Mutating a minibinder against a DUF6036 domain

A tyrosine sits among the many charged side chains of a largely helical patch on our target, a DUF6036 domain-containing protein from unclassified Chloroflexota. The binder is a 68-residue miniprotein. All structures and binding effects here are computed, and none has been measured.

Target: MDRDDLARVLGEVDRRLSASCDIAIVGGAAMILHFGARRATRDVDMLLLRGDTTELRQAIEAVAQRNDLPEDWMSDAAKGFADILPSDFYHRLTPLELPLQRLRVYALGCPEQTAMKIVALREQDLEDLELLLPQLSESDKRTLVAIMNHVSGFRMDWAQRIKYFLEEQGWPTE

Starting binder: SKRAAIRVMEAFAQELVARGPTEADRRNFAKVLRHYARKYAGTDELDPERLARMTIPEQYERFRRVMQ

Structure prediction before any mutation:
């Protein structure tokens, strides 16, 4: 699914909802819809922020059947968020300007997306980091250091990896 | 930079060895090594399928040689 496919299938989910629903997206879909990646992805990783889990899941399943998509084409990524990010990540969610009525889609903030890519460290994540790192503001760089310090409390290896990426860019690590 | 990429991959190798790498870990590590070798050494010499059959330390040593 490229950008147009993602916008279309999210619109189909939106039209199947009876009440408002807020989601944050991460991973490849966020890269394509918000961070300027020019590629396709197979799925949408999201966190439900507000809304009815059952209604959203039913809408996702109906869209999968209609579009011949895997049943898990749009699925909960909350585990990834909870393991890495300090709770203040909600303050940096950026609303996407999609023509939707009930579904509100937010992208994870640039420093949060960057940290999650560094921790995952797959081949695609390195390509995505080349796109994300130049987009970090000075405030975002300080947030990335704060995420590193947060993670050091329980996963020193992940924190060290973030530190090396900051050093690669010539950025402060304190 | 080439130096930072080497440090990242050294730390990643140590992490994988410490926890016992799976087959999926070896495949992913090989792909990341190829990415950095392409980016910083300009080479396609690292074949991820062949590397994935090696241990993490052996993969890392092959990477270090092409990054010199």
């Amino acid at each position: 699914m490229d950008r147009d496919d993602l916008a279309r299938v999210l619109g189909e989910v939106d039209r199947r909802l009876s009440a408002s629903c807020d989601i944050a997206i991460v991973g490849g879909a966020a890269m394509i819809l918000h961070f300027g990646a020019r590629r396709a992805t197979r799925d949408v990783d999201m966190l439900l922020l507000r809304g009815d889990t059952t209604e959203l899941r039913q809408a996702i399943e109906a869209v999968a059947q209609r579009n011949d998509l895997p049943e898990d084409w749009m699925s909960d990524a909350a585990k990834g968020f909870a393991d890495i990010l300090p709770s203040d990540f909600y303050h940096r969610l950026t609303p996407l300007e999609l023509p939707l009525q009930r579904l509100r889609v937010y992208a994870l903030g640039c420093p949060e997306q960057t940290a999650m890519k560094i921790v995952a460290l797959r081949e695609q994540d390195l390509e995505d980091l080349e796109l994300l790192l130049p987009q970090l503001s000075e405030s975002d760089k300080r947030t990335l250091v704060a995420i590193m310090n947060h993670v050091s409390g329980f996963r020193m290896d992940w924190a060290q990896r973030i530190k090396y990426f900051l050093e690669e860019q010539g950025w402060p690590t304190e | 930079s080439k130096r930072a990429a080497i440090r990242v991959m050294e730390a990643f190798a140590q992490e994988l060895v410490a926890r016992g790498p799976t087959e999926a870990d070896r495949r992913n590590f090989a792909k990341v090594l190829r990415h950095y070798a392409r980016k910083y050494a300009g080479t396609d010499e690292l074949d991820p399928e062949r590397l994935a059959r090696m241990t993490i330390p052996e993969q890392y040593e092959r990477f270090r040689r092409v990054m010199q």

That tyrosine is the target's Y164, and the binder's first helix lies against it, L121 and R161. The second helix covers the target's R122, E123 and L126. Residues numbered above 100 are the target's and the rest are the binder's. Each step is compared with the parent sequence, the best design so far.

The first step mutates H to L at position 35, Y to V at 36 and K to Y at 39. H35 touches L126 and E127, Y36 rests on L126, and K39 pairs with E130. Predicted affinity falls, and no reliable binding geometry emerges. Lost charge pairing or thinner cover over L126 could be responsible.

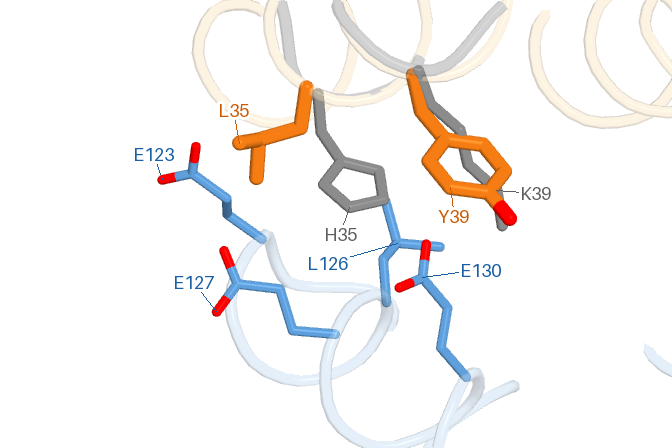
K39Y and H35L overlaid on the parent's pose near E123, L126, E127 and E130, with old side chains gray, new ones orange and target residues blue. These views use one predicted model apiece and draw its polar contacts as dashes; the discussion ignores those that don't recur across predictions.

Next comes H to Y at position 35 alone, again replacing the histidine against L126 and E127. This is predicted to strengthen binding, and Y35 enters the parent sequence. Its ring lies on L126 while it hydrogen bonds to E130. The longer reach apparently serves both neighbors, outweighing the loss of K39's salt bridge to E130.

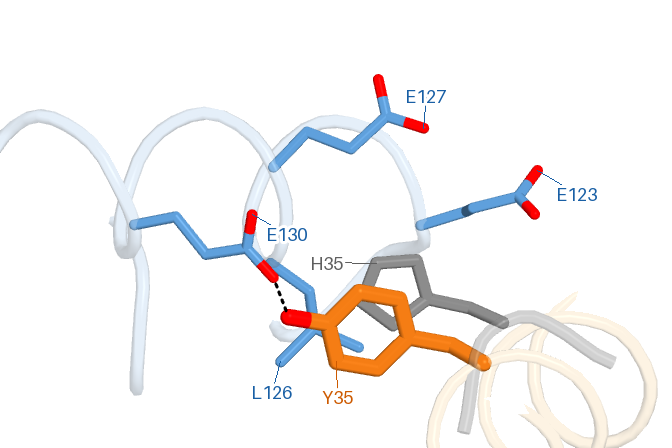
H35Y with target E123, L126, E127 and E130.

The third step makes F to Q at position 12 and K to R at 31. F12 nestles against L121 and R161, and K31 lies along E123. Predicted affinity falls. R31 keeps its contact but Q12 only grazes L121, so the missing ring is the likelier cause.

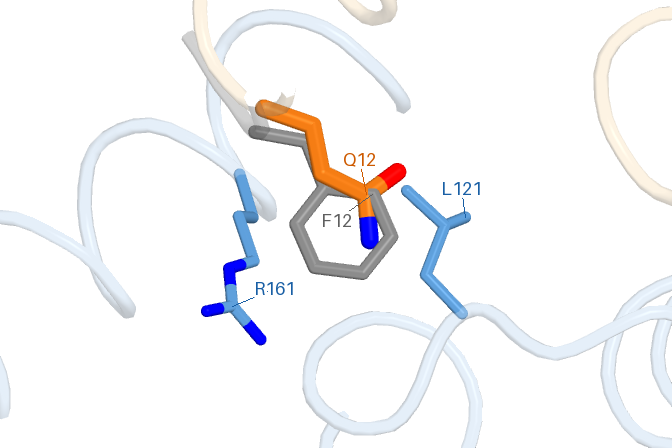
F12Q with target L121 and R161.

Q to S at position 68 alters the C-terminal residue, which has no lasting contact with the target. Predicted affinity holds about level. The serine also stays clear, and the parent is kept.

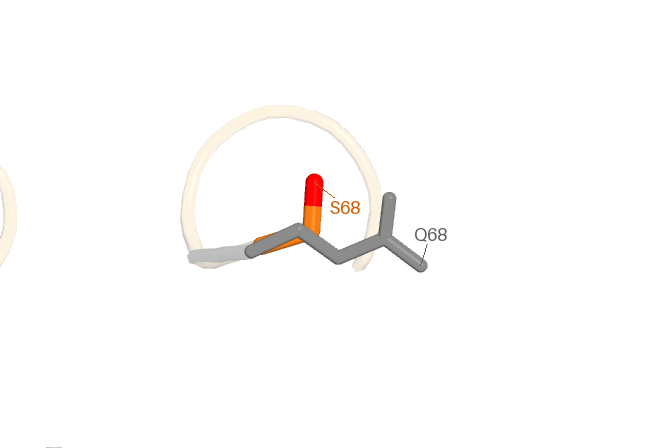
Q68S, with no target residue close enough to draw.

The following step combines F to L at position 12, Y to H at 35 and R to G at 53. F12 meets L121 and R161, Y35 meets L126 and E130, and R53 is off the interface. The set is predicted to weaken binding. L12 hardly reaches its partners and H35 loses E130, and either could contribute.

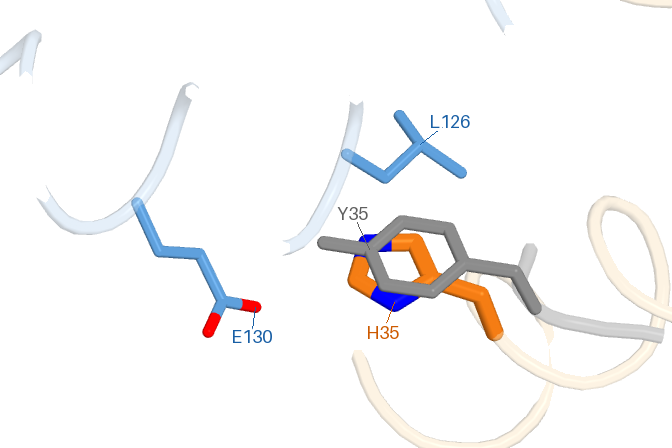
Y35H with target L126 and E130.

Now we have R to K at position 7 and E to A at 23. R7 lies on Y164 and pairs with E167, while E23 has no steady partner. Predicted binding is little changed, so neither is adopted. K7 keeps Y164 but not the salt bridge, which seems dispensable.

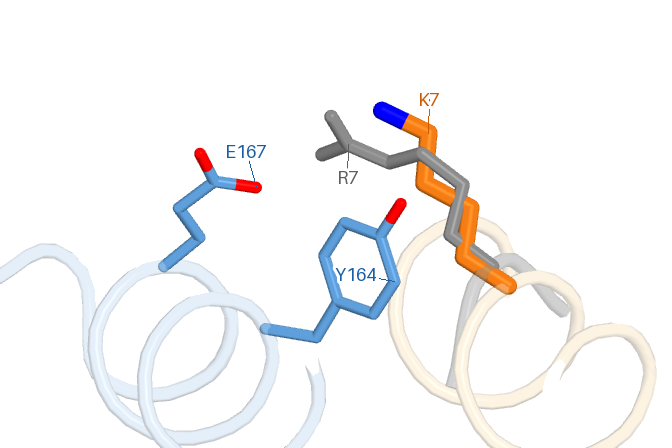
R7K with target Y164 and E167.

A to R at position 5 replaces an alanine that just brushes E168. Predicted affinity falls. R5 does reach F165 and form a salt bridge with E168, but binder V32, Y35 and Y40 lose packing against R122, E130 and E168, respectively. The long side chain probably gains its contacts at the second helix's expense.

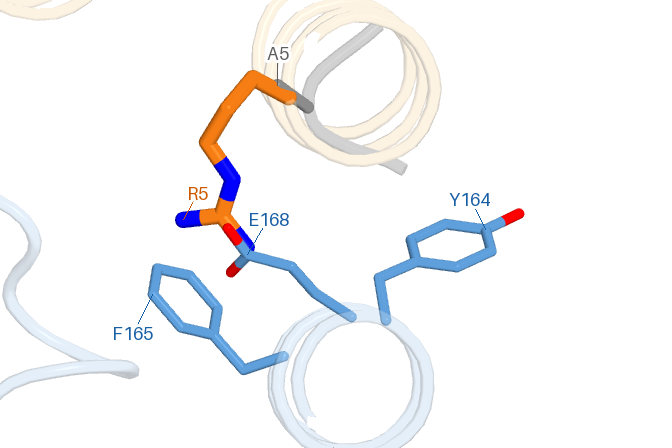
A5R with target Y164, F165 and E168.

The next step reverses charges, with R to E at position 7 and E to K at 15. R7 contacts Y164 and E167, and E15 pairs with R155 and R161 despite lying near D157. Together they are predicted to weaken binding. The binder shifts and neither new residue holds a contact. Each plausibly meets repulsion from its former partners.

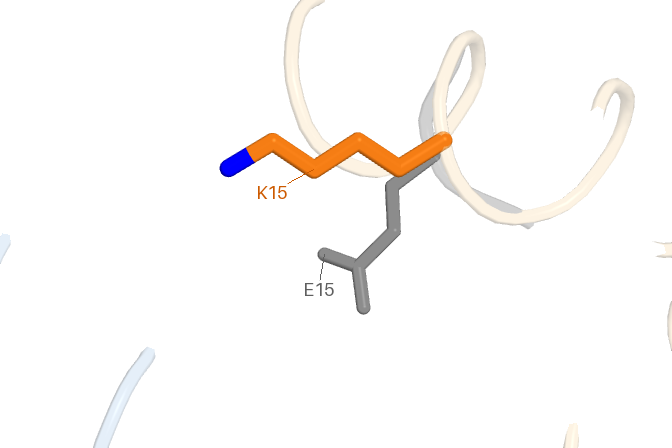
E15K, with the old binder overlaid on the new pose and no target residue close enough to draw.

R to E at position 7 is then tried alone, removing the arginine from Y164 and E167. Predicted affinity stays about the same, and the parent stands. E7 makes no stable contact, but binder A4 now meets Y164. This points to K15 as the main liability in the previous step.

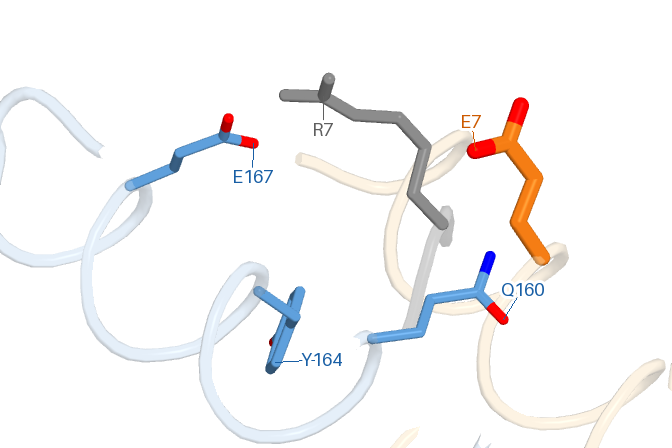
R7E with target Q160, Y164 and E167.

A to M at position 11 and K to Y at 31 replace residues touching Y164 and E123, respectively. There is no clear change in predicted binding, and neither is retained. The larger side chains keep the same partners, so extra bulk seems to add little.

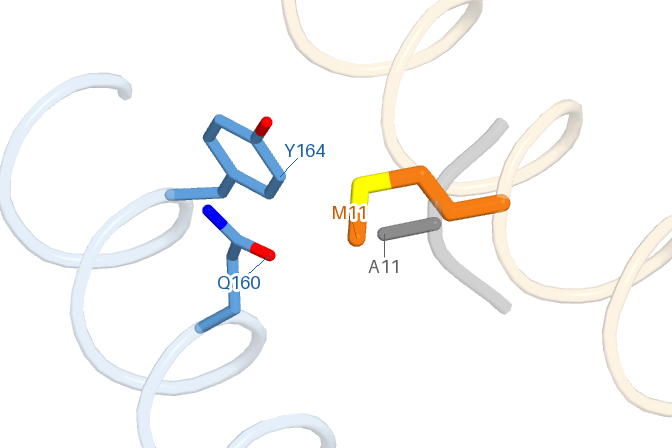
A11M with target Q160 and Y164.

Then come E to L at position 15, where the glutamate pairs with R155 and R161, and Y to D at 35, where the tyrosine spans L126 and E130. Predicted affinity falls sharply, leaving no trustworthy model of the complex. Leucine cannot pair with arginine, and aspartate brings negative charge toward E130, so both are suspect.

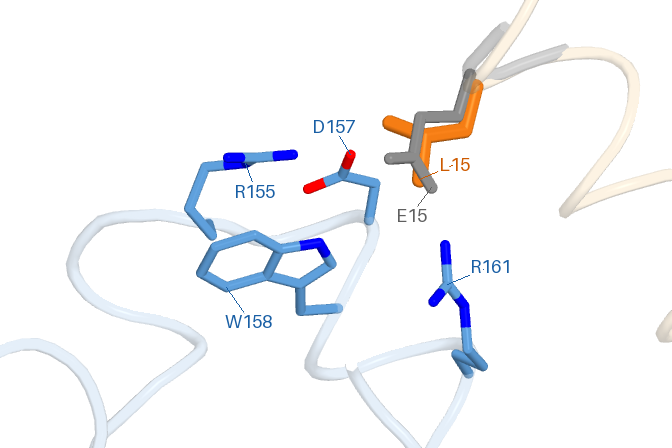
E15L overlaid on the parent's pose near R155, D157, W158 and R161.

The twelfth step makes A to G at position 5, R to K at 7 and F to Y at 12. A5 skims E168, R7 contacts Y164 and E167, and F12 sits against L121 and R161. Predicted affinity rises, and all three join the parent sequence. G5 still skims E168 and K7 keeps Y164. Y12 preserves the ring packing and hydrogen bonds to the L121 backbone, as binder N28 ceases to. That bond is an attractive explanation, but its effect is not isolated.

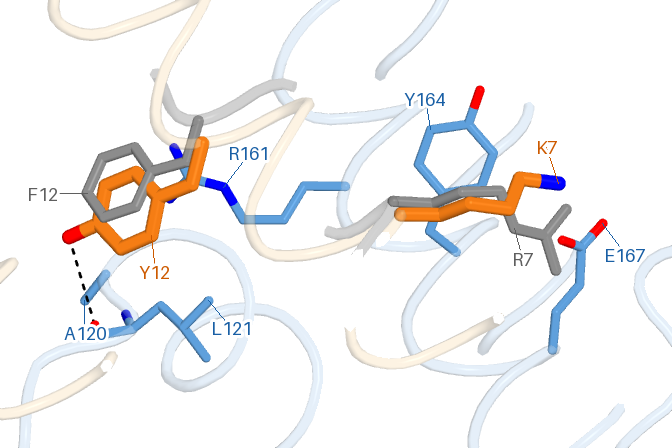
F12Y and R7K with target A120, L121, R161, Y164 and E167.

E to M at position 15 comes with N to Q at 28. In this parent E15 pairs with R161 and N28 leans on R122. The pair is predicted to weaken binding greatly, and no dependable pose is found. Losing the acid again looks costly, though the longer Q28 may also fit poorly.

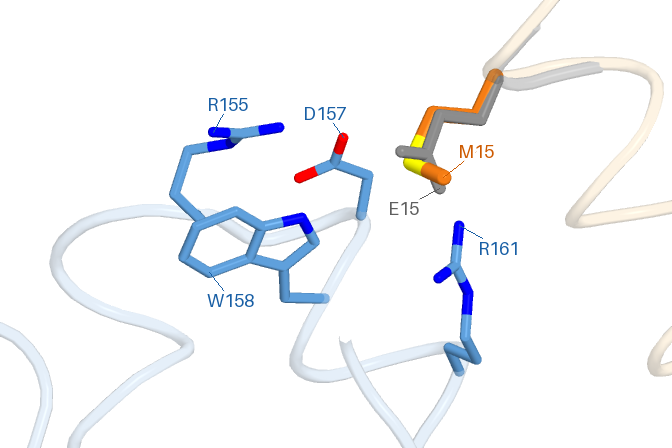
E15M overlaid on the parent's pose near R155, D157, W158 and R161.

Next are Y to F at position 12, Y to L at 35 and Y to F at 36. These tyrosines pack at the interface and hydrogen bond to the L121 backbone, E130 and E168, respectively. Predicted affinity falls. F12 still touches L121 and R161, and L35 and F36 touch L126, but those hydrogen bonds vanish. The hydroxyls probably matter as a group.

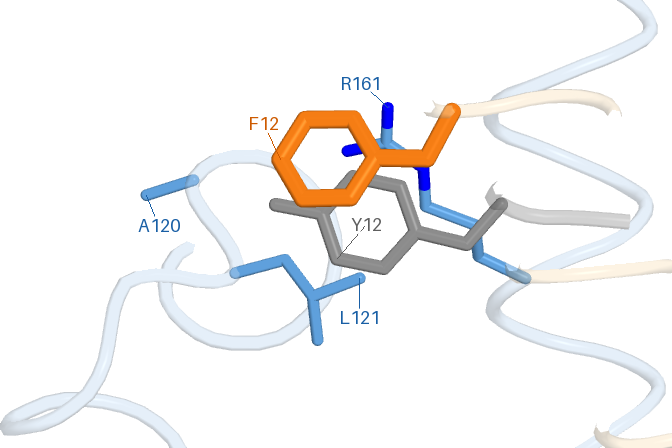
Y12F with target A120, L121 and R161.

K to I at position 7 and V to W at 32 replace the lysine on Y164 and the valine tucked against R122 and L126. Predicted affinity falls steeply, with no convincing placement of the binder. Since position 7 has tolerated other residues, crowding by tryptophan is the likelier explanation.

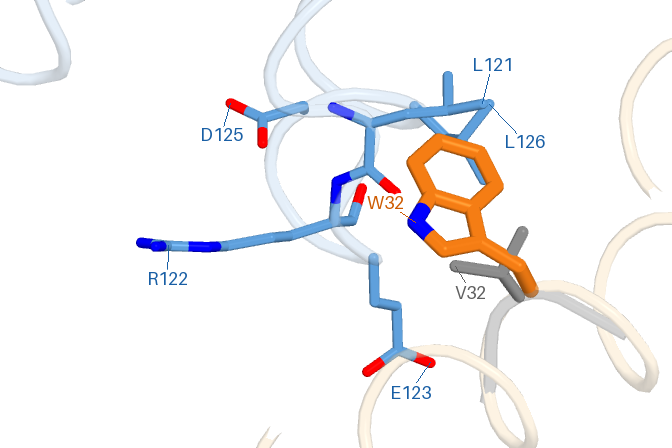
V32W overlaid on the parent's pose near L121, R122, E123, D125 and L126.

At the termini, S to R at position 1 accompanies Q to S at 68. S1 makes a backbone hydrogen bond with E168, and Q68 has no steady partner. This is predicted to strengthen binding, and both are carried forward. Neither new residue holds a target contact. Binder G5 gains a backbone bond to E168, V8 meets F165 and E15 regains R155, while Y12 and Y36 lose their hydrogen bonds, so any benefit looks indirect.

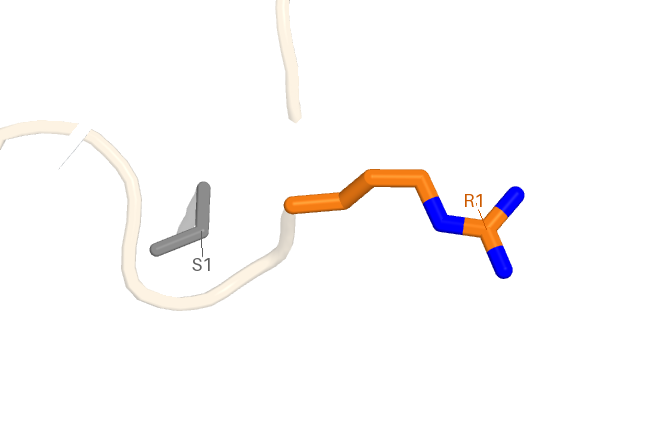
S1R, with the old binder overlaid on the new pose and no target residue close enough to draw.

R to S at position 1 then removes that unengaged arginine. Predicted affinity falls. S1 only grazes E168, and the new G5, V8 and E15 contacts disappear, although Y12 recovers its bond. In this background R1 appears to help, perhaps by adjusting how the first helix sits.

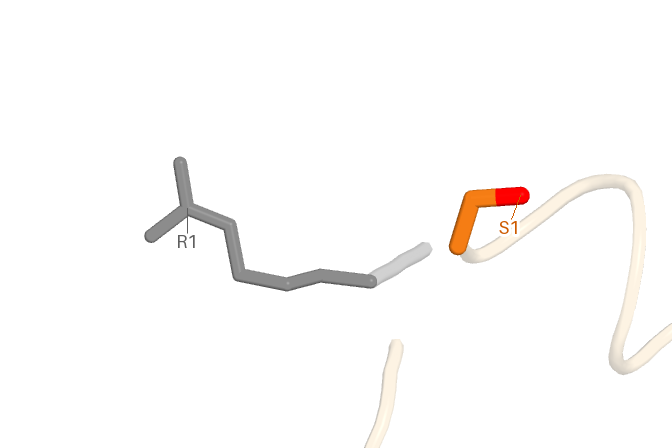
R1S, with no target residue close enough to draw.

R to S at position 1 is now paired with R to Q at 27, neither arginine having a steady target contact. Predicted affinity rises, and this becomes the parent sequence. Neither replacement engages the target, though binder A4 and V8 now meet E168 and A11 meets Q160. Only Q27 separates this variant from the previous one, so it earns the credit, but the contacts do not say why.

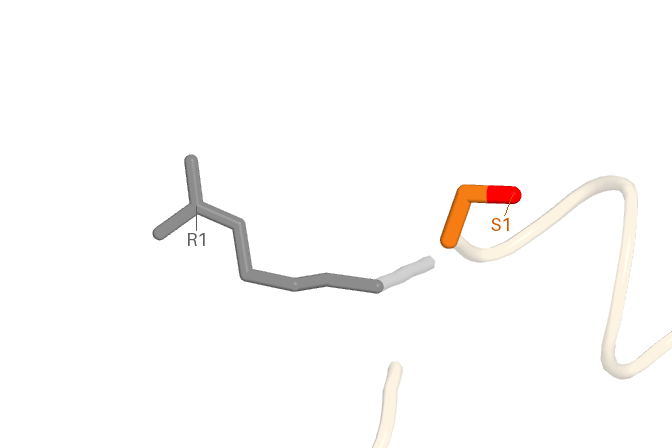
R1S, again with no target residue near enough to draw.

That design is the best overall. It differs from the start at G5, K7, Y12, Q27, Y35 and S68, and is predicted to bind far more strongly, with a confidently modelled interface.

Final binder: SKRAGIKVMEAYAQELVARGPTEADRQNFAKVLRYYARKYAGTDELDPERLARMTIPEQYERFRRVMS

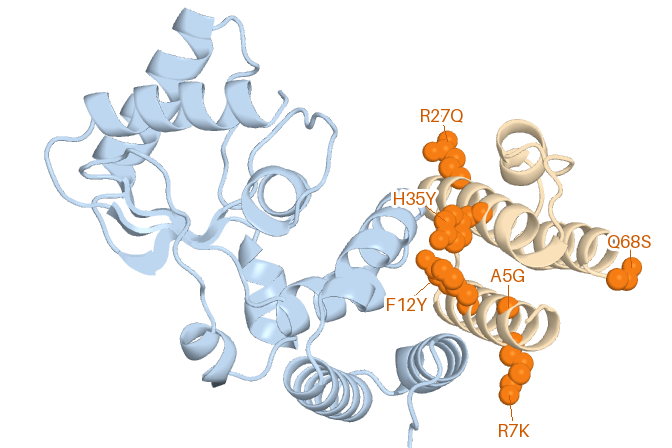
The final complex, with the target pale blue, the binder pale orange and side chains that differ from the start as orange spheres.

For this target, the predictions favor side chains that both pack and hydrogen bond. The clearest case is tyrosine at binder position 35, spanning L126 and E130. Tyrosines at 12, against L121 and R161, and at 36, between L126 and E168, fit the same pattern, though neither is tested alone. Position 15 appears to need an acid facing R161, and position 32 a compact hydrophobe against R122 and L126. Positions 7, 11 and 31 are more forgiving, and residues outside the interface, such as 27, can still matter.

The predictions argue against arginine at 5 and, from combined mutations, against losing the ring at 12, the negative charge at 15 or the tyrosine hydroxyls, and against an acid at 35 or great bulk at 32.